Side-chain swaps in a minibinder against 2-amino-4-hydroxy-6-hydroxymethyldihydropteridine diphosphokinase

Target sequence: MTRAVLSLGSNLGDRRATLQGAVDHLLAGPDAPTAVALSPVYETAPVGGPEQGAFLNVVLVVDTPGTARGLLERAQDAERAFERVREVRWGPRTLDVDVIAFGDTVDEDPVLTLPHPRAHLRAFVLRPWLDTDPAAIVPGRGPVAALLATVEEEDTAGEQELTRRDDLRLRTPGEAER

Starting binder, 71 residues: NNEPLYRVTSLKVLYKPKGAKGFYVQEMETDDEALTAREIISHLNALKAFYKKHFGPETKVIFVFKAERVN

This is the structural model for those sequences.
């Protein structure tokens, strides 16, 4: 079993329903990873932009019996399962799923770079990840808490401002059964 | 009969809602359909309208794409 960290994002349609469906998809089927923690939902928006169209983001921490490549394939399958906007040709995907970390692995493989090469710069990854684990470490980069503090200090323009959306809370399968 | 046809092999949408400090970038999944240049432009215009509808009418939209002639 290897502990892995996934970041999920959606900015179109029924964003909460998409994220919940993605969590369910990622945790379903043979050799599925086991949920360890699911973060609160955070909302981002462009500075001064319209209220609509903001991303909702969560972090899902899992234990998996599989490989990093297997988890990447599962993430890609989840993205494909959630349809693009059908209203227009080449419409955007409604779901992004990124593999952020896979154990303590540091790997520069261009197919799957671990940890994700920009995770340490992204409040929408670091904030929810810290909520799942105050002691979290980005392999090769340092504590999530320290990285988040740096990102927030350097974000003088507020471009990475987050709003916690507890009204949009997601559930793992065990929680849903309760 | 031999009107040039193209396949769009990559497409990125850069969009900047009113008041945003920079462009957001979204890479789009393309398909294998062969299209005329006029059809490609028509689809891109519809996609621009989609982004303006969802992110506001003053949203700036830029397309970066590659297309290959197929006939």
């Amino acid at each position: 079993m290897t502990r892995a960290v996934l970041s999920l994002g959606s900015n179109l349609g029924d964003r909460r329903a998409t994220l919940q469906g993605a969590v369910d998809h990622l945790l379903a089927g043979p050799d599925a990873p086991t949920a360890v923690a699911l973060s609160p939902v955070y909302e981002t928006a462009p500075v001064g932009g319209p209220e609509q169209g903001a991303f909702l983001n969560v972090v899902l921490v899992v234990d998996t019996p599989g490989t990093a490549r297997g988890l990447l394939e599962r993430a890609q399958d989840a993205e494909r399962a959630f349809e693009r906007v059908r209203e227009v040709r080449w419409g955007p995907r409604t779901l992004d799923v990124d593999v952020i970390a896979f154990g303590d692995t540091v790997d520069e493989d261009p197919v799957l770079t671990l940890p994700h090469p920009r995770a340490h710069l992204r409040a929408f990854v670091l904030r929810p990840w810290l909520d799942t684990d105050p002691a979290a470490i980005v392999p090769g980069r340092g504590p999530v808490a320290a990285l988040l503090a740096t990102v927030e200090e350097e974000d003088t323009a507020g471009e990475q401002e987050l709003t916690r959306r507890d009204d949009l809370r997601l559930r793992t399968p065990g929680e849903a059964e309760r | 009969n031999n009107e040039p046809l193209y396949r769009v092999t990559s497409l990125k949408v850069l969009y900047k809602p009113k008041g945003a400090k920079g462009f957001y970038v979204q890479e789009m999944e393309t398909d294998d359909e062969a299209l005329t240049a006029r059809e490609i432009i028509s689809h891109l215009n519809a996609l621009k309208a989609f982004y303006k509808k969802h992110f506001g009418p003053e949203t700036k939209v830029i397309f970066v794409f590659k297309a290959e002639r197929v006939n």

The site is made mostly of target loops. The starting binder sits against the one running from R84 to P92 and also reaches the target's L12, P46, V47, P50 and G53. All structures and binding effects here are computed, and confirming them would take experiments. Swaps are always in the binder, and each design is compared with the template, meaning the best design so far.

1. As a result of E27D, predicted affinity holds. Binder E27, on the second strand, has no stable contact with the target, and the shorter aspartate only grazes target R93. In this pose there seems little to gain or lose by shortening the acid. The starting binder remains the template.

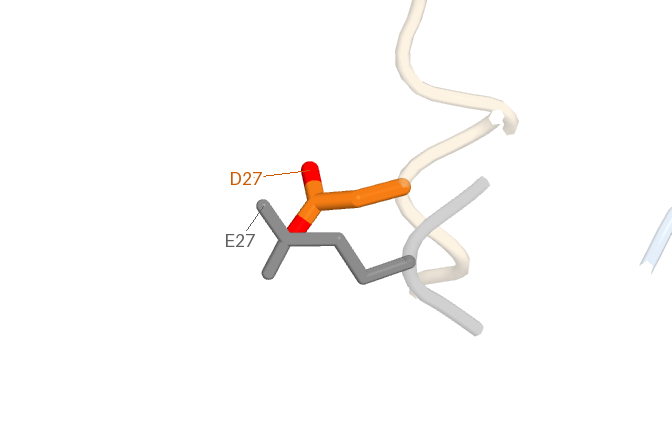
E27D, with no target residue close enough to draw; in all close-ups the old side chain is gray, the new one orange and target residues blue. In every panel, a dashed line is a polar contact in that particular model; the description keeps to bonds found in a majority of the models.

2. Combining D31M, F50G and Y51F renders the binder less potent in the prediction, with no reliable pose. In the template, loop residue D31 forms a salt bridge with target R89 and a hydrogen bond to W90. On the binder's helix, F50 rests against target V85, E87, V88 and P92, and Y51 against P92. The swaps remove a charge, a ring and a hydroxyl together, so the blame can't be assigned.

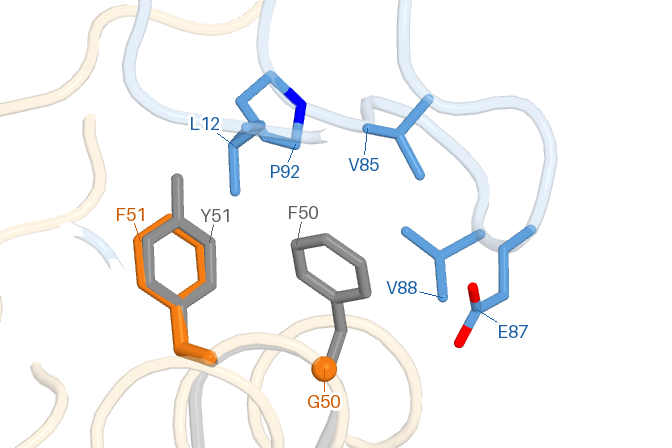
F50G and Y51F overlaid on the template's pose, with target V85, E87, V88 and P92.

3. Binding-wise, the K12Q variant is predicted to be improved. Neither side chain makes a lasting target contact from this first-strand position. The gains are elsewhere: binder K21 meets target G158, and binder Y24 lies against target F55 and hydrogen bonds to the backbone of T44. Dropping a positive charge may help near an arginine-rich site, but the contacts don't establish that. K12Q joins the template.

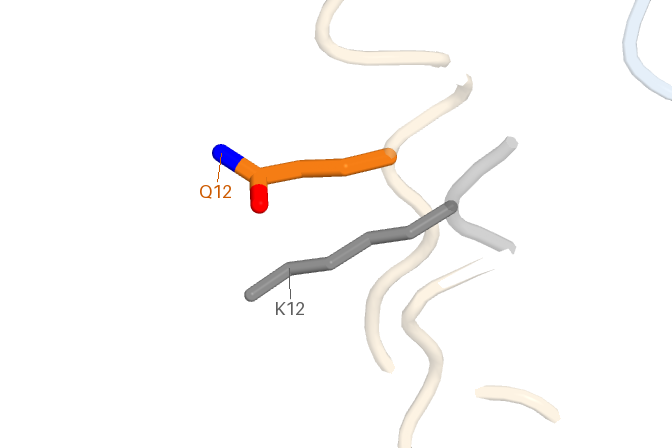
K12Q, with no target residue near enough to be drawn.

4. The variant with D31F, H43Q and L47R probably binds the target far worse, and no dependable pose emerges. In the template, D31 pairs with target R89, while helix residue H43 hydrogen bonds to R89 and sits against R89 and W90. Binder L47 only brushes that loop. Losing the acid and adding an arginine near target R89 could both hurt, though neither is tested alone.

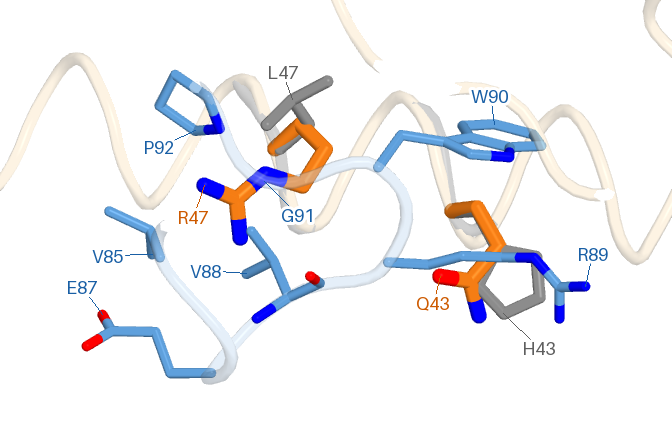
L47R and H43Q overlaid on the template's pose, with target V88, R89, W90 and P92.

5. Set against the template, the V8I variant is indistinguishable in predicted binding. Valine and isoleucine both lean on target W90 from the first strand. The extra carbon apparently fits but adds nothing useful, and the template keeps valine.

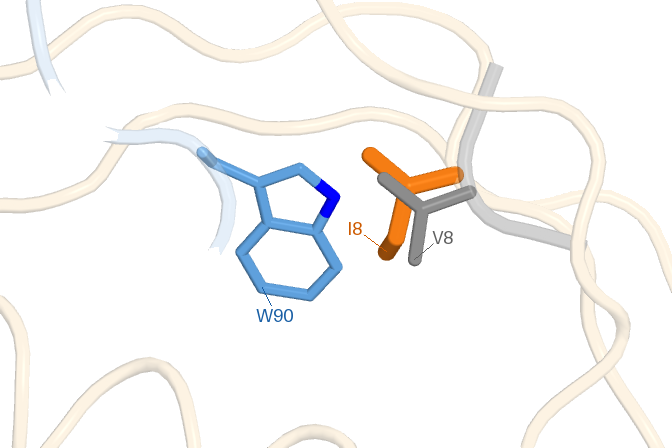
V8I beside target W90.

6. Carrying F50Y, the binder is probably much weaker than the template. Binder F50 nestles among target L12, V85, E87, V88 and P92, whereas the tyrosine version has no trustworthy pose. Only a hydroxyl is added, so I would infer that this spot has little room beyond the tip of the ring.

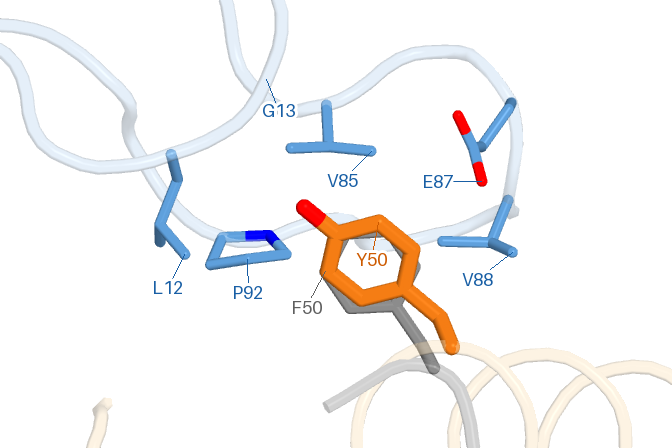
F50Y among target L12, G13, V85, E87, V88 and P92.

7. As a result of V8W, T30V and F50K, predicted affinity falls sharply, and the model can't place the binder with confidence. Binder V8 and loop residue T30 both touch target W90 in the template. A bulky tryptophan could crowd that ring, and lysine puts a long, charged chain among F50's mostly nonpolar neighbors. Any of the swaps could contribute.

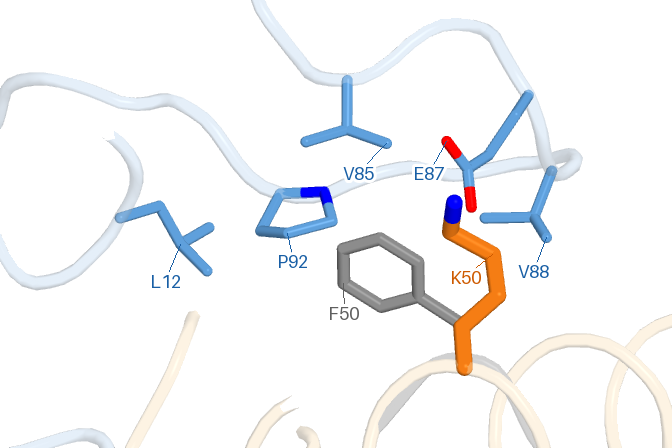
F50K overlaid on the template's pose, with target L12, V85, E87, V88 and P92.

8. A20V renders the binder less potent, according to the prediction. The loop alanine just skims target V47, and valine makes no stable contact. Binder Y15 loses a hydrogen bond to target N11, and the K21 and Y24 links to target G158 and T44 also go. The branched side chain may reshape the binder's loop and displace its neighbors.

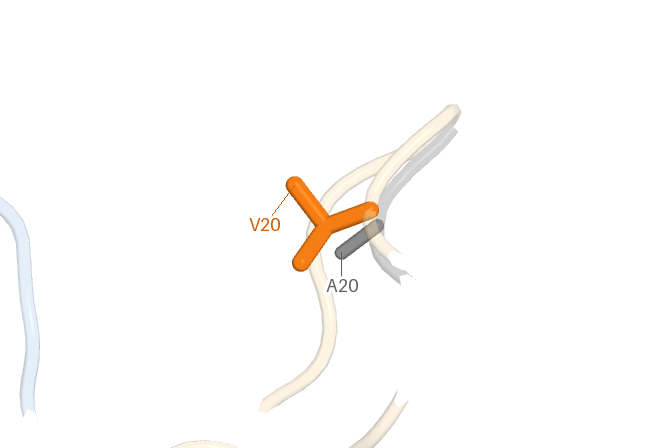
A20V, with the old binder overlaid on the new pose and no target residue close enough to draw.

9. Binding-wise, the F55L variant is predicted to be impaired. Binder F55, on the helix, covers target L12 and G53, while leucine reaches only L12. The contacts that arrived in design 3, from binder K21 and Y24, disappear too. Leucine is still hydrophobic, which suggests that the ring's reach and flat shape matter.

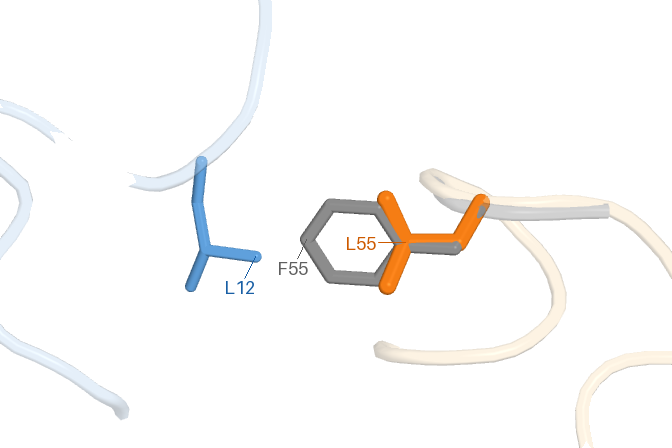
Binder F55L beside target L12, with the old binder overlaid on the new pose.

10. The variant with L11Q, L44V and K53I probably binds much worse, and its pose is uncertain. In the template, L11 on the first strand and L44 on the helix both press on target W90, while binder K53 is only just in reach of target E87. Making one leucine polar and shortening the other plausibly spoils the tryptophan's nonpolar seat, but the effects can't be separated.

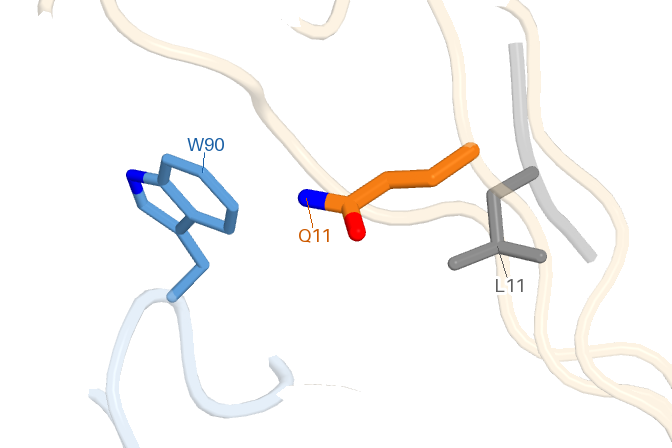
L11Q beside target W90.

11. Against the template, the L11F variant is inferior in predicted binding. Leucine contacts target W90, and with phenylalanine no convincing pose is found. Being hydrophobic is apparently not enough here. My reading is that the space beside W90 suits leucine's size and shape.

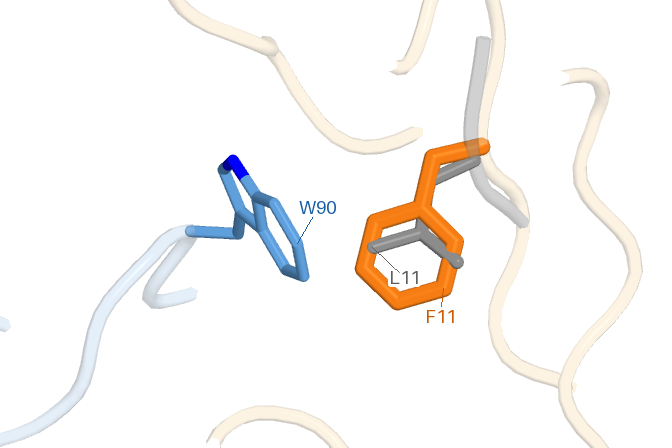
L11F overlaid on the template's pose, next to target W90.

12. Carrying K18W, F50W and H54K, the binder is probably far weaker than the template, and it has no reliable placement. Binder K18 and H54 only graze target V47 and E87, respectively, whereas F50 is well surrounded. An oversized ring at position 50 would fit the crowding suggested by F50Y, though the other swaps may share the blame.

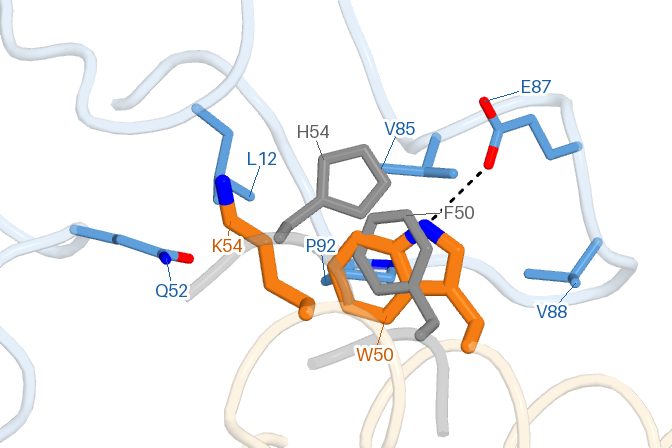
F50W and H54K with target L12, Q52, V85, E87, V88 and P92.

13. As a result of D31T and H43N, predicted affinity decreases. Threonine gives up the salt bridge to target R89 and scarcely reaches W90. Asparagine still lies against both residues but lacks histidine's hydrogen bond to R89. Binder Y24 and Q26 also leave target F55, and binder M28 leaves G91. The weaker polar hold on R89 is a likely cause, without either swap being singled out.

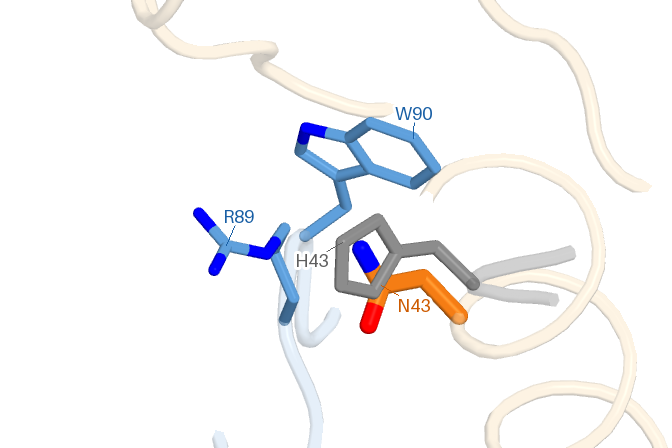
H43N beside target R89 and W90.

14. Q26Y renders the binder less potent in the model. On the second strand, glutamine hydrogen bonds to target N11 and rests on target F55. Tyrosine instead lies against target P92 and R93 and hydrogen bonds to R93's backbone. New contacts appear, including a salt bridge from binder E29 to target R93, but the K21 and Y24 gains of design 3 vanish. The ring seems to shift the binder into a less favorable fit.

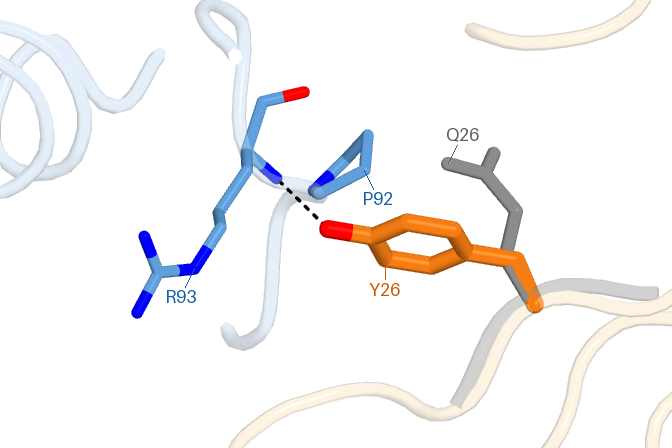
Q26Y with target P92 and R93, the old binder overlaid on the new pose.

15. Binding-wise, the G22E variant is expected to be impaired, and its pose is unresolved. The binder's loop glycine sits just within reach of target E159. Glutamate would bring like charges together and restrict a flexible backbone, and either could explain the result.

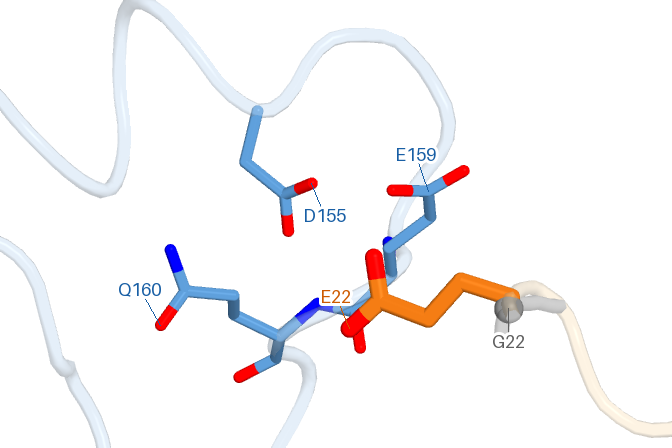
G22E overlaid on the template's pose, with target D155, E159 and Q160.

16. The variant with M28Q, E29D and L47G probably binds the target better. Loop residue M28 rests on target G91 and P92, whereas glutamine lies against W90 and R93 and hydrogen bonds to G91's backbone. Binder E29 hardly engages, but aspartate forms a salt bridge with target R93 and a backbone hydrogen bond to W90, despite approaching the like-charged E79. Helix position 47 stays marginal as glycine.

Elsewhere, binder Q12 gains target R118 and binder Y15 gains target G53 and F55, while the K21, Y24 and T30 links to target G158, T44 and W90 are lost. Better polar pairing with the target loop may explain the gain, but the credit belongs to the group. All three swaps enter the template.

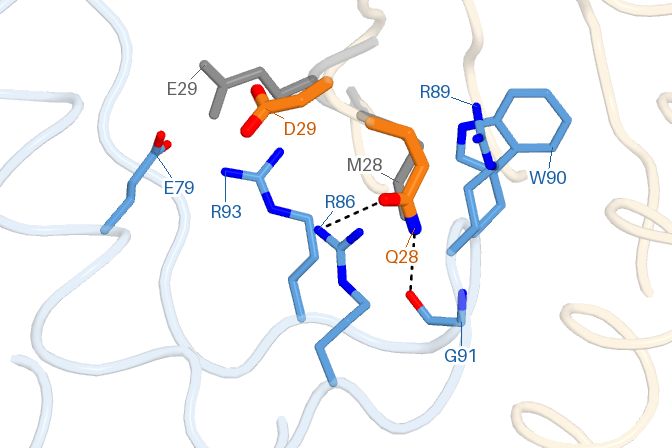
M28Q and E29D with target E79, W90, G91 and R93, the old binder overlaid on the new pose.

17. Set against this new template, the F55L variant is far inferior in predicted binding. Binder F55 now spans target L12, Q52, G53 and P92, and leucine keeps only L12 and Q52. Binder Y24 picks up target P46, but Q12 loses target R118, Y15 loses target F55, and K21 loses a salt bridge to target E161. As in design 9, the smaller side chain seems to loosen the wider interface.

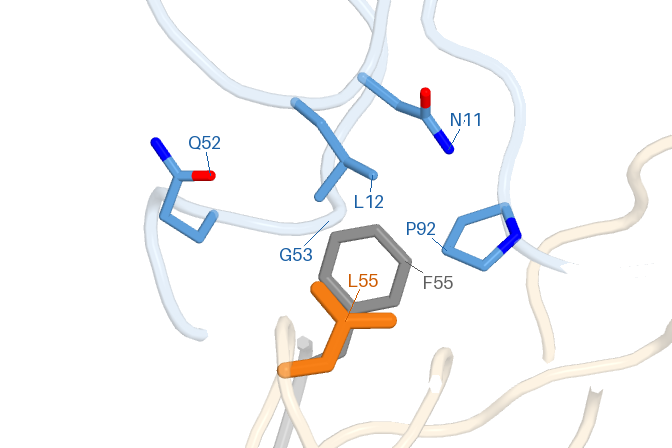
Binder F55L with target N11, L12, Q52, G53 and P92.

18. Carrying E27D and F50Q, the binder is probably stronger than the template. Binder E27 by now has salt bridges to target R118 and R122 and a backbone hydrogen bond to R93. Aspartate keeps these and adds a hydrogen bond to target H116, though it sits near the like-charged D98. Glutamine at 50 retains phenylalanine's contacts with target E87 and V88, adds P92 and hydrogen bonds to E87. Binder H54 loses its own bond to E87 and settles against target V85.

So position 50 can take a slim polar side chain in this setting. E27D alone made no predicted difference in design 1, but its surroundings have changed, so neither swap can claim the gain. Both are kept.

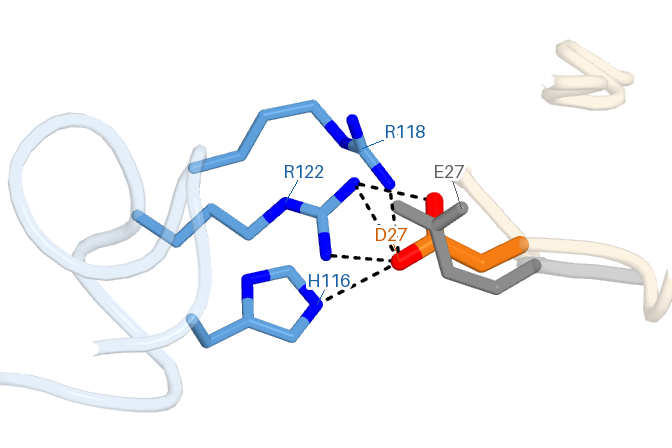
E27D with target H116, R118 and R122.

Design 18 is the best overall and is predicted to bind far better than the start, with a confidently modelled interface. It carries K12Q, E27D, M28Q, E29D, L47G and F50Q.

Final binder: NNEPLYRVTSLQVLYKPKGAKGFYVQDQDTDDEALTAREIISHLNAGKAQYKKHFGPETKVIFVFKAERVN

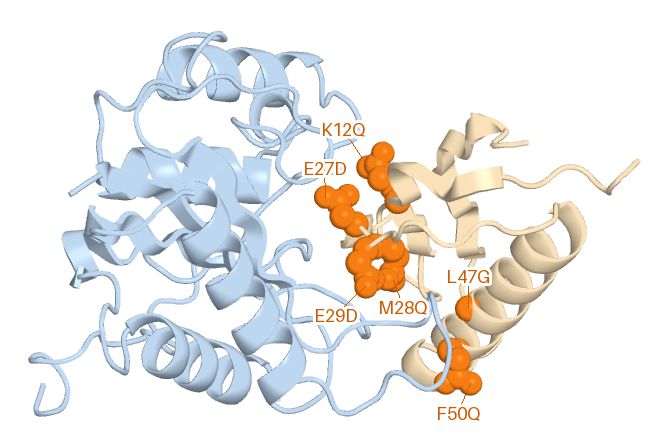
The whole final complex, with the target pale blue, the binder pale orange and side chains that differ from the start as orange spheres.

The predictions favor a nonpolar seat for target W90, built from binder V8 (or isoleucine), L11 and L44, with H43 alongside. They also favor acids facing the target's arginines: in the final model, binder D27 meets R118 and R122, D29 meets R86, and D31 and E33 meet R89. Glutamines at binder positions 26, 28 and 50 supply hydrogen bonds, and a neutral glutamine is preferred to lysine at 12. Binder position 55 wants phenylalanine's breadth across target L12, Q52, G53 and P92.

On the same computed evidence, avoid aromatic rings at binder positions 11 and 26, tyrosine at 50, leucine at 55, and valine at 20 or glutamate at 22 in place of the small loop residues. Replacing D31 or H43, or putting glycine, lysine or tryptophan at 50, also looks risky, though those swaps appear only in combinations.